# Designing an antibody against a KTSC domain-containing protein

The target is a KTSC domain-containing protein from Balneolaceae.

Target sequence: MNTLTQQNCHYLTPNKTIETISVSNGVKAKTLFIYNYQGISFRVFASKQTLAAFWEGEAEEDQHFETEEELDAFLAHYEL

Starting antibody Fv, with each chain numbered sequentially: VH: DVQLQESGPSLVKPSQTLSLTCSVTGDVSKVKSLSWIRKFPGNRLEYMGYVNKNGKPHYNPSLKSRISITRDTSKNQYYLDLNSVTTEDTATYYCANKILSYWGQGTLVTVSA VL: DIVLTQSPATLSVTPGNSVSLSCRASQSVEKFLHWYQQKSHESPRLLIKAASKRSSGIPSRFSGSGSGTDFTLSINSVETEDFGMYFCQQPLRHFTTFGGGTKLEIK

Here is the predicted structure of the unmutated complex.
Amino acid sequence: MNTLTQQNCHYLTPNKTIETISVSNGVKAKTLFIYNYQGISFRVFASKQTLAAFWEGEAEEDQHFETEEELDAFLAHYEL
Amino acid sequence: DVQLQESGPSLVKPSQTLSLTCSVTGDVSKVKSLSWIRKFPGNRLEYMGYVNKNGKPHYNPSLKSRISITRDTSKNQYYLDLNSVTTEDTATYYCANKILSYWGQGTLVTVSA
Amino acid sequence: DIVLTQSPATLSVTPGNSVSLSCRASQSVEKFLHWYQQKSHESPRLLIKAASKRSSGIPSRFSGSGSGTDFTLSINSVETEDFGMYFCQQPLRHFTTFGGGTKLEIK
Repeated sequence: MNTLTQQNCHYLTPNKTIETISVSNGVKAKTLFIYNYQGISFRVFASKQTLAAFWEGEAEEDQHFETEEELDAFLAHYEL
Repeated sequence: DVQLQESGPSLVKPSQTLSLTCSVTGDVSKVKSLSWIRKFPGNRLEYMGYVNKNGKPHYNPSLKSRISITRDTSKNQYYLDLNSVTTEDTATYYCANKILSYWGQGTLVTVSA
Repeated sequence: DIVLTQSPATLSVTPGNSVSLSCRASQSVEKFLHWYQQKSHESPRLLIKAASKRSSGIPSRFSGSGSGTDFTLSINSVETEDFGMYFCQQPLRHFTTFGGGTKLEIK
């Protein structure tokens, strides 16, 4: 099980947030970016570069979940 | 330099399952997730869903009870199954990458008794 | 669901003239609005990404503008090869949706 360290919740627009999460197993850590649309769509990005490319219509998200429960399970078992 | 090609029957009877295959050739690395889209006779487009690189599907809520999108990574093939079809499912079916920049040529499927 | 309303449904134009096609979203989609062209018996072709960025190989007579809920595709000096259907698409909110389309036809 990974330890999740919160980060900022940053507004892109009134209805869009980017949450930055540090995921750690005590030895390695990874920063992930989570685009949350109103709690009903969660897109995960493994880098700022992929997030920027997604914004420009040039890349897909790394993961897409439709519930917070799915997102939480993914983060808890993220392979580091 | 990637090619997508739909294949499957052009005629399906009501209440049966519509089954299509999308084959990806060429630079297959350009397609990580694969989408299915259909165009109805009135030129209306509907995004049906996609399957991601890990095999997790995401479906249009209007179809969720009867759609299945799967993949076979060893064959670079992707599959669409639509259960319990009616004449309202008559459409041209396309496969495309997730960002919809590469499209197959489309295949017309007619649902008729 | 986010509804994309395209207008007009049909647009008749003499080649050489310029036109504008409208797409209106029921909720803000920010700049996440793509435009596609589909000619008879062809697959859709991506024209414009993210409201205003031309896809590779798209002629400069095509341009896009807008953000939020109101978007415009402009075609300067329409050529005979430009006739066909035009669709807008939003990939961002909840689930991807398309507009109902605008048919561009010769006057």

All structures here are model-generated, and the effects on binding are predicted from them rather than measured.

Step 1. Are heavy-chain N54Q and H58S, both in CDR-H2, good or bad for binding? Prediction: neither. The starting design has no reliably modelled position on the target, so there are no old contacts to compare. In the variant, heavy-chain Q54 only grazes target Q63, and heavy-chain S58 only grazes target E66. The starting design remains the incumbent, the best design so far.

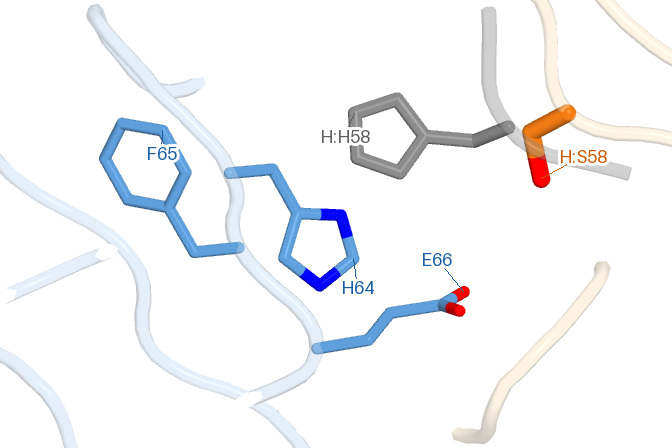
Heavy-chain H58S near target H64, F65 and E66, with the old side chain gray, the new one orange and target residues blue. Here and below, any dashes link polar atoms that lie close in one sampled model; the text goes by what most predictions agree on, which may be fewer bonds.

Step 2. With heavy-chain Y50F in CDR-H2, would the complex be more or less stable? Prediction: about equally stable. Phenylalanine keeps the aromatic ring, drops the hydroxyl and just brushes target H64. The hydroxyl seems to matter little at this stage, and the incumbent stays.

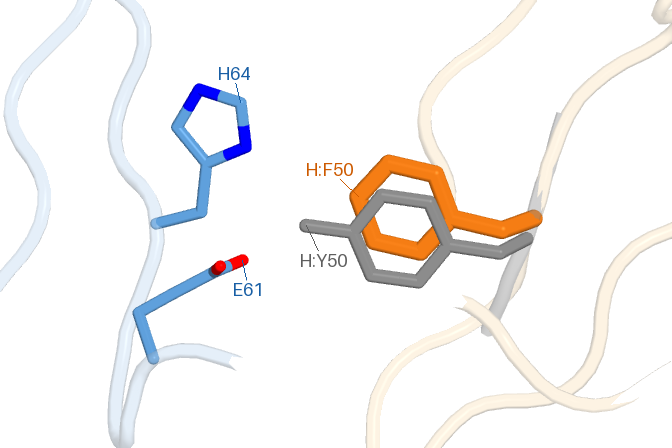
Heavy-chain Y50F with target E61 and H64.

Step 3. Is there any binding penalty from heavy-chain Y50K? Prediction: yes, a penalty. A flexible, positively charged side chain takes the place of the ring. Neither this variant nor the incumbent docks convincingly, so contacts cannot explain the result, though the tolerance for phenylalanine suggests that the ring is useful. Tyrosine stays.

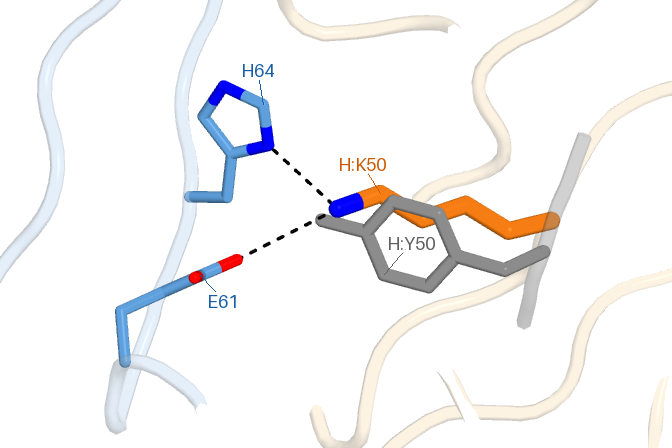
Heavy-chain Y50K with target E61 and H64.

Step 4. Would light-chain A50S and K53R, in CDR-L2, be a gain or a loss for binding? Prediction: neither one. Light-chain S50 skims target W55, E56 and G57. Light-chain R53 rests against target E56, hydrogen-bonds to its backbone and forms salt bridges with E56 and E58. Arginine suits this acidic patch, but the original lysine is already positive, which may be why the pair brings no advantage. Neither replacement is kept.

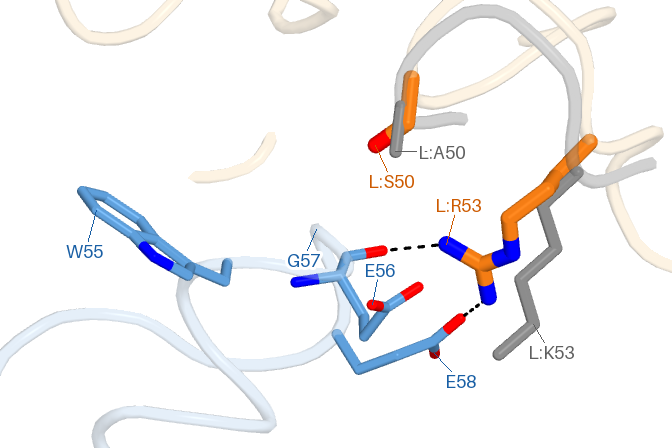
Light-chain K53R and A50S with target W55, E56, G57 and E58.

Step 5. Is light-chain L92D, in CDR-L3, a good idea or a bad one for binding? Prediction: a good idea, as modelled affinity rises. Where the incumbent has no settled placement, the variant shows a hydrogen bond from the backbone of light-chain D92 to target R43. A backbone bond does not itself explain a preference for aspartate, but a negative charge plausibly suits the neighborhood of target K16 and R43 better than a greasy leucine does. L92D is carried forward.

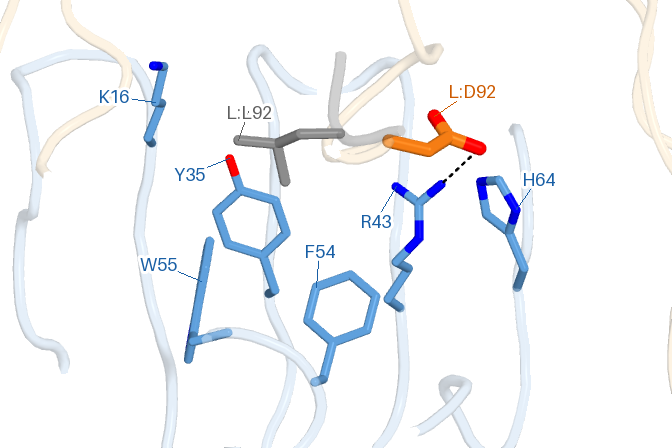
Light-chain L92D with target residues including K16, Y35 and R43.

Step 6. Does light-chain P91S, next door in CDR-L3, leave binding better or worse than the incumbent's? Prediction: better. Proline makes no lasting contact, whereas serine forms a backbone hydrogen bond to target R43, perhaps because the loop can adjust once proline's ring is gone. Elsewhere, the backbone of heavy-chain S33 bonds to target E60, light-chain K31 settles against target W55, and heavy-chain K53 trades packing on target D62 for a bond to its backbone. Heavy-chain Y50 loses its hydrogen bonds to target E61 and H64. P91S joins the incumbent.

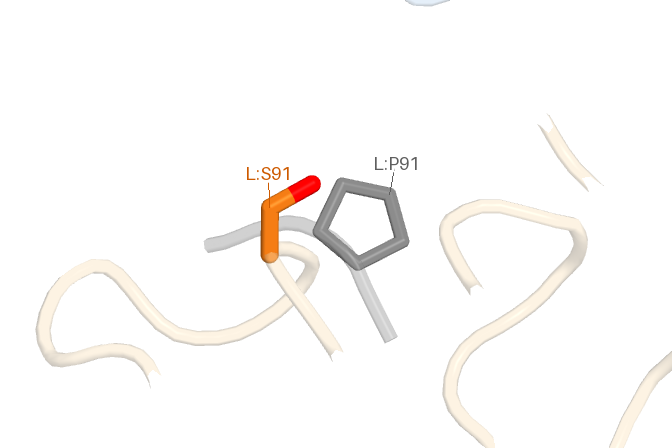
A close-up of light-chain P91S.

Step 7. Is light-chain E30D, in CDR-L1, good or bad for binding? Prediction: bad. Glutamate forms a salt bridge with target K16, while aspartate, one methylene shorter, hardly reaches target K16 or W55. The backbone bond from light-chain S28 to target K16 also disappears, and new contacts with target D62 and W55 do not compensate. Since the charge is unchanged, reach is the likely issue. Glutamate stays.

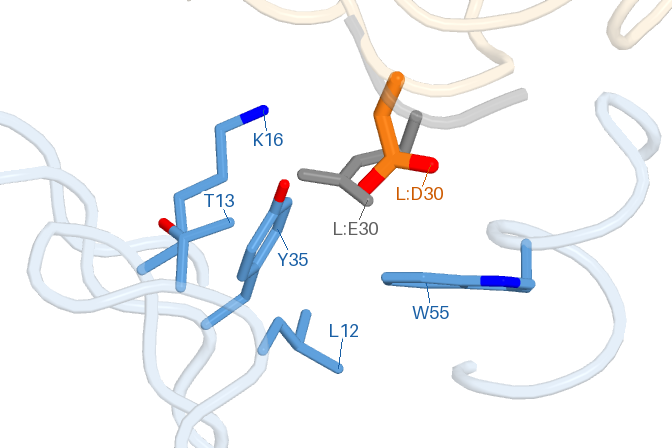
Light-chain E30D with target residues including K16, Y35 and W55.

Step 8. If light-chain F32Q in CDR-L1 and R93K in CDR-L3 go in together, is the complex more or less stable? Prediction: far more stable. Light-chain F32 lies against target Y35, F54 and W55; glutamine keeps the W55 contact and adds a hydrogen bond to the F54 backbone. Light-chain K93 still leans on target Y37. It lacks arginine's hydrogen bonds to target Y37 and R43, but also avoids its close approach to the like-charged target K16. Light-chain K49, D92 and H94 gain packing, while light-chain K31 lets go of target W55 and E56. Both the new bond and reduced repulsion could help, and this step cannot separate them. Both replacements are carried forward.

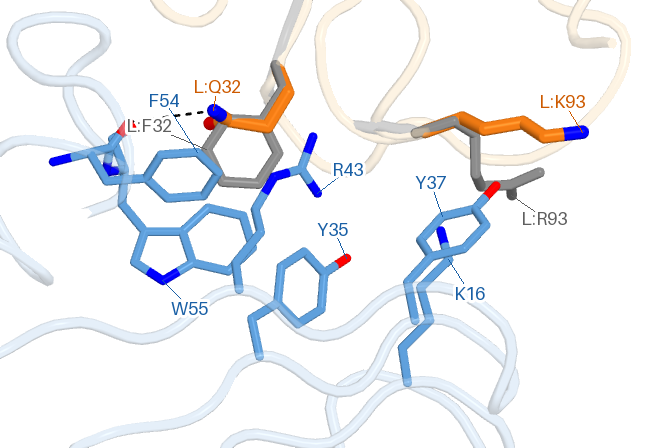
Light-chain F32Q and R93K with target residues including K16, Y37, F54 and W55.

Step 9. Do heavy-chain H58Y in CDR-H2 and light-chain H94K in CDR-L3 carry any binding penalty? Prediction: yes, a large one. In the incumbent, heavy-chain H58 hydrogen-bonds to target H64, and light-chain H94 sits against target R43 and H64. The variant no longer finds a dependable binding position. Tyrosine may be too bulky, or lysine may be repelled by target R43, but neither can be blamed alone. Both histidines stay.

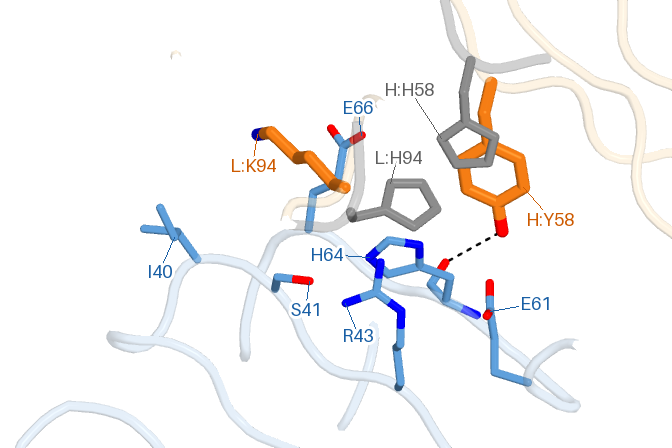
Light-chain H94K and heavy-chain H58Y with target residues including R43, E61, H64 and E66.

Step 10. Are heavy-chain K98R in CDR-H3 and light-chain K93Y in CDR-L3 a gain or a loss for binding? Prediction: a loss. Heavy-chain R98 retains lysine's packing on target E60 and salt bridge with E61, but brings its positive charge close to target R43. Light-chain Y93 keeps the contact with target Y37 and adds a backbone bond to R43. Nearby, heavy-chain Y50 regains its hydrogen bonds, while the backbone-mediated bonds to target E60 and D62 vanish. Repulsion is a plausible cause, though the pairing leaves that uncertain. The incumbent holds.

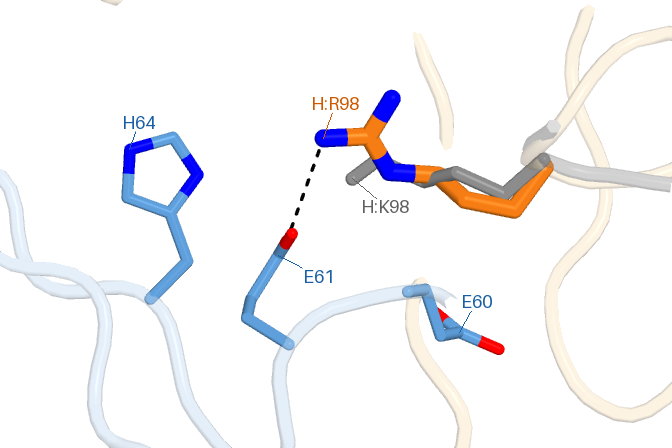
Heavy-chain K98R with target E60, E61 and H64.

Step 11. What about light-chain Q32F in CDR-L1: good idea or bad? Prediction: bad, with a steep drop in expected binding. Phenylalanine again lies against target Y35, F54 and W55, but its ring cannot supply the hydrogen bond to the F54 backbone. Packing is also lost between light-chain K49 and target G57, and between light-chain D92 and target Y37. Because light-chain K93 remains, this reversal isolates glutamine as important in the incumbent, probably through its polar amide. Glutamine stays.

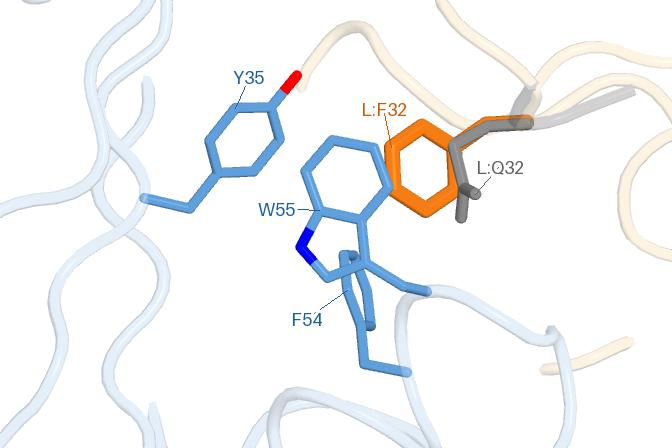
Light-chain Q32F with target Y35, F54 and W55.

Step 12. With heavy-chain Y50P in CDR-H2, does the antibody hold the target more or less tightly than the incumbent does? Prediction: less tightly. Tyrosine now makes only glancing contact with target E61 and H64, and proline makes none that lasts. Heavy-chain S33 loses its backbone bond to target E60 and heavy-chain N54 its bond to target Q63, although contacts form with target D62 and E66. With phenylalanine tolerated earlier and lysine penalized, an aromatic ring here may support the surrounding loops. The replacement is dropped.

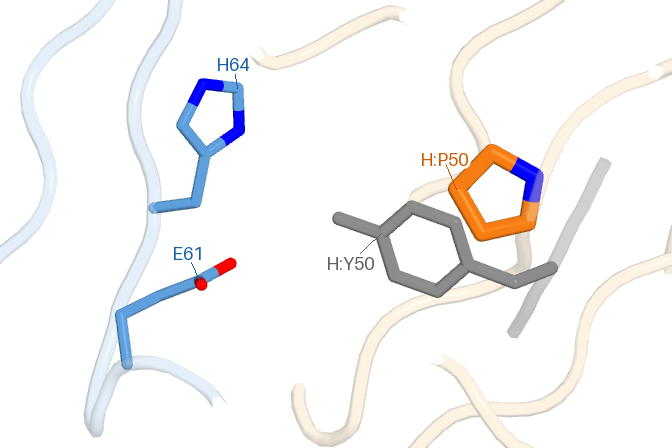
Heavy-chain Y50P with target E61 and H64.

Step 13. Does light-chain D92A, in CDR-L3, cost any binding? Prediction: yes, a great deal. In the incumbent, aspartate forms a salt bridge with target K16, hydrogen-bonds to Y35 and rests against Y37. Alanine keeps only the backbone bond to target R43. The value of this position therefore seems to lie in the carboxylate, which can pair with a lysine and accept a tyrosine's hydrogen bond at once. Aspartate stays.

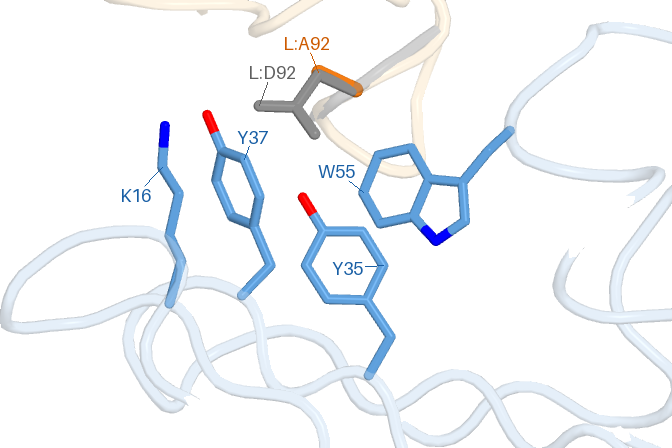
Light-chain D92A with target K16, Y35, Y37 and W55.

Step 14. Would heavy-chain I99R in CDR-H3, together with light-chain K49S in the framework, be a gain or a loss for binding? Prediction: a large loss. Heavy-chain I99 lies along target E58, A59 and E60, while light-chain K49 presses on target G57 and E58 and forms a salt bridge with E58. The variant cannot be placed reliably. Arginine might seem suited to this acidic loop, but the pair removes both a compact hydrophobic side chain and an existing charge partner, and either could be responsible. The incumbent is unchanged.

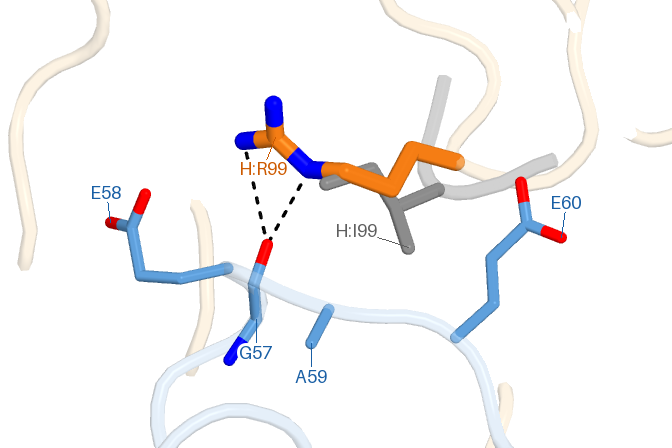
Heavy-chain I99R with target G57, E58, A59 and E60.

Step 15. Is heavy-chain K98N, in CDR-H3, good or bad for binding? Prediction: very bad. Asparagine still packs against target E60 and even hydrogen-bonds to it, but the salt bridge with target E61 is gone. So are the backbone-mediated bonds to target E60 and D62, and the contact between light-chain H94 and target R43. A short, neutral amide appears to be a poor substitute for lysine's charge and reach. Lysine stays.

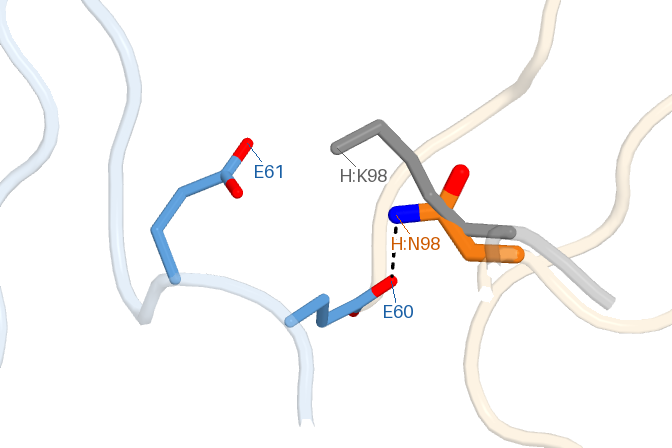
Heavy-chain K98N with target E60 and E61.

The best design overall is the one from step 8, carrying light-chain F32Q, P91S, L92D and R93K. It is predicted to bind far better than the start, with a confidently modelled interface.

Final sequence: VH: DVQLQESGPSLVKPSQTLSLTCSVTGDVSKVKSLSWIRKFPGNRLEYMGYVNKNGKPHYNPSLKSRISITRDTSKNQYYLDLNSVTTEDTATYYCANKILSYWGQGTLVTVSA VL: DIVLTQSPATLSVTPGNSVSLSCRASQSVEKQLHWYQQKSHESPRLLIKAASKRSSGIPSRFSGSGSGTDFTLSINSVETEDFGMYFCQQSDKHFTTFGGGTKLEIK

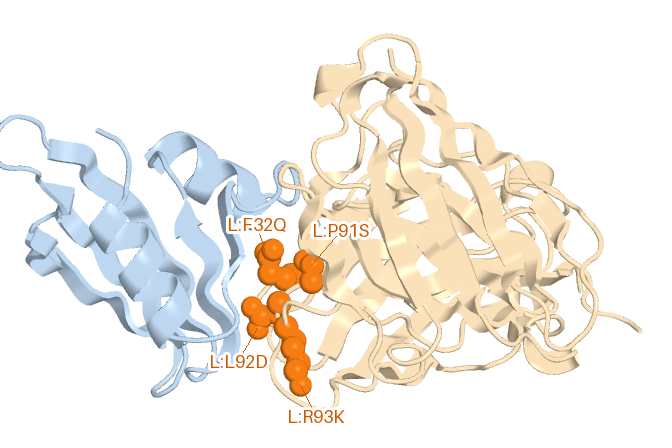
The whole final complex, with the target pale blue, the binder pale orange and side chains that differ from the start as orange spheres.

What does this target want from a binder? On the light chain, the predictions favor acidic side chains that reach target K16: aspartate at 92 and glutamate at 30. They favor glutamine at light-chain 32, bonding to the backbone of target F54 while resting on W55, and serine over proline at light-chain 91, whose backbone meets target R43. Light-chain K93 fits against target Y37, though its own contribution is never isolated.

Along the target's acidic loop from E58 to E61, the predictions favor lysine at heavy-chain 98. They also support keeping hydrophobic heavy-chain I99 and positive light-chain K49 there, and the histidines at heavy-chain 58 and light-chain 94 beside target H64, although that evidence comes from paired replacements. Heavy-chain 50 does best with an aromatic ring.

The predictions argue against shortening or neutralizing the partners of target K16 and E61 and, more tentatively, against crowding target K16 or R43 with positive charge.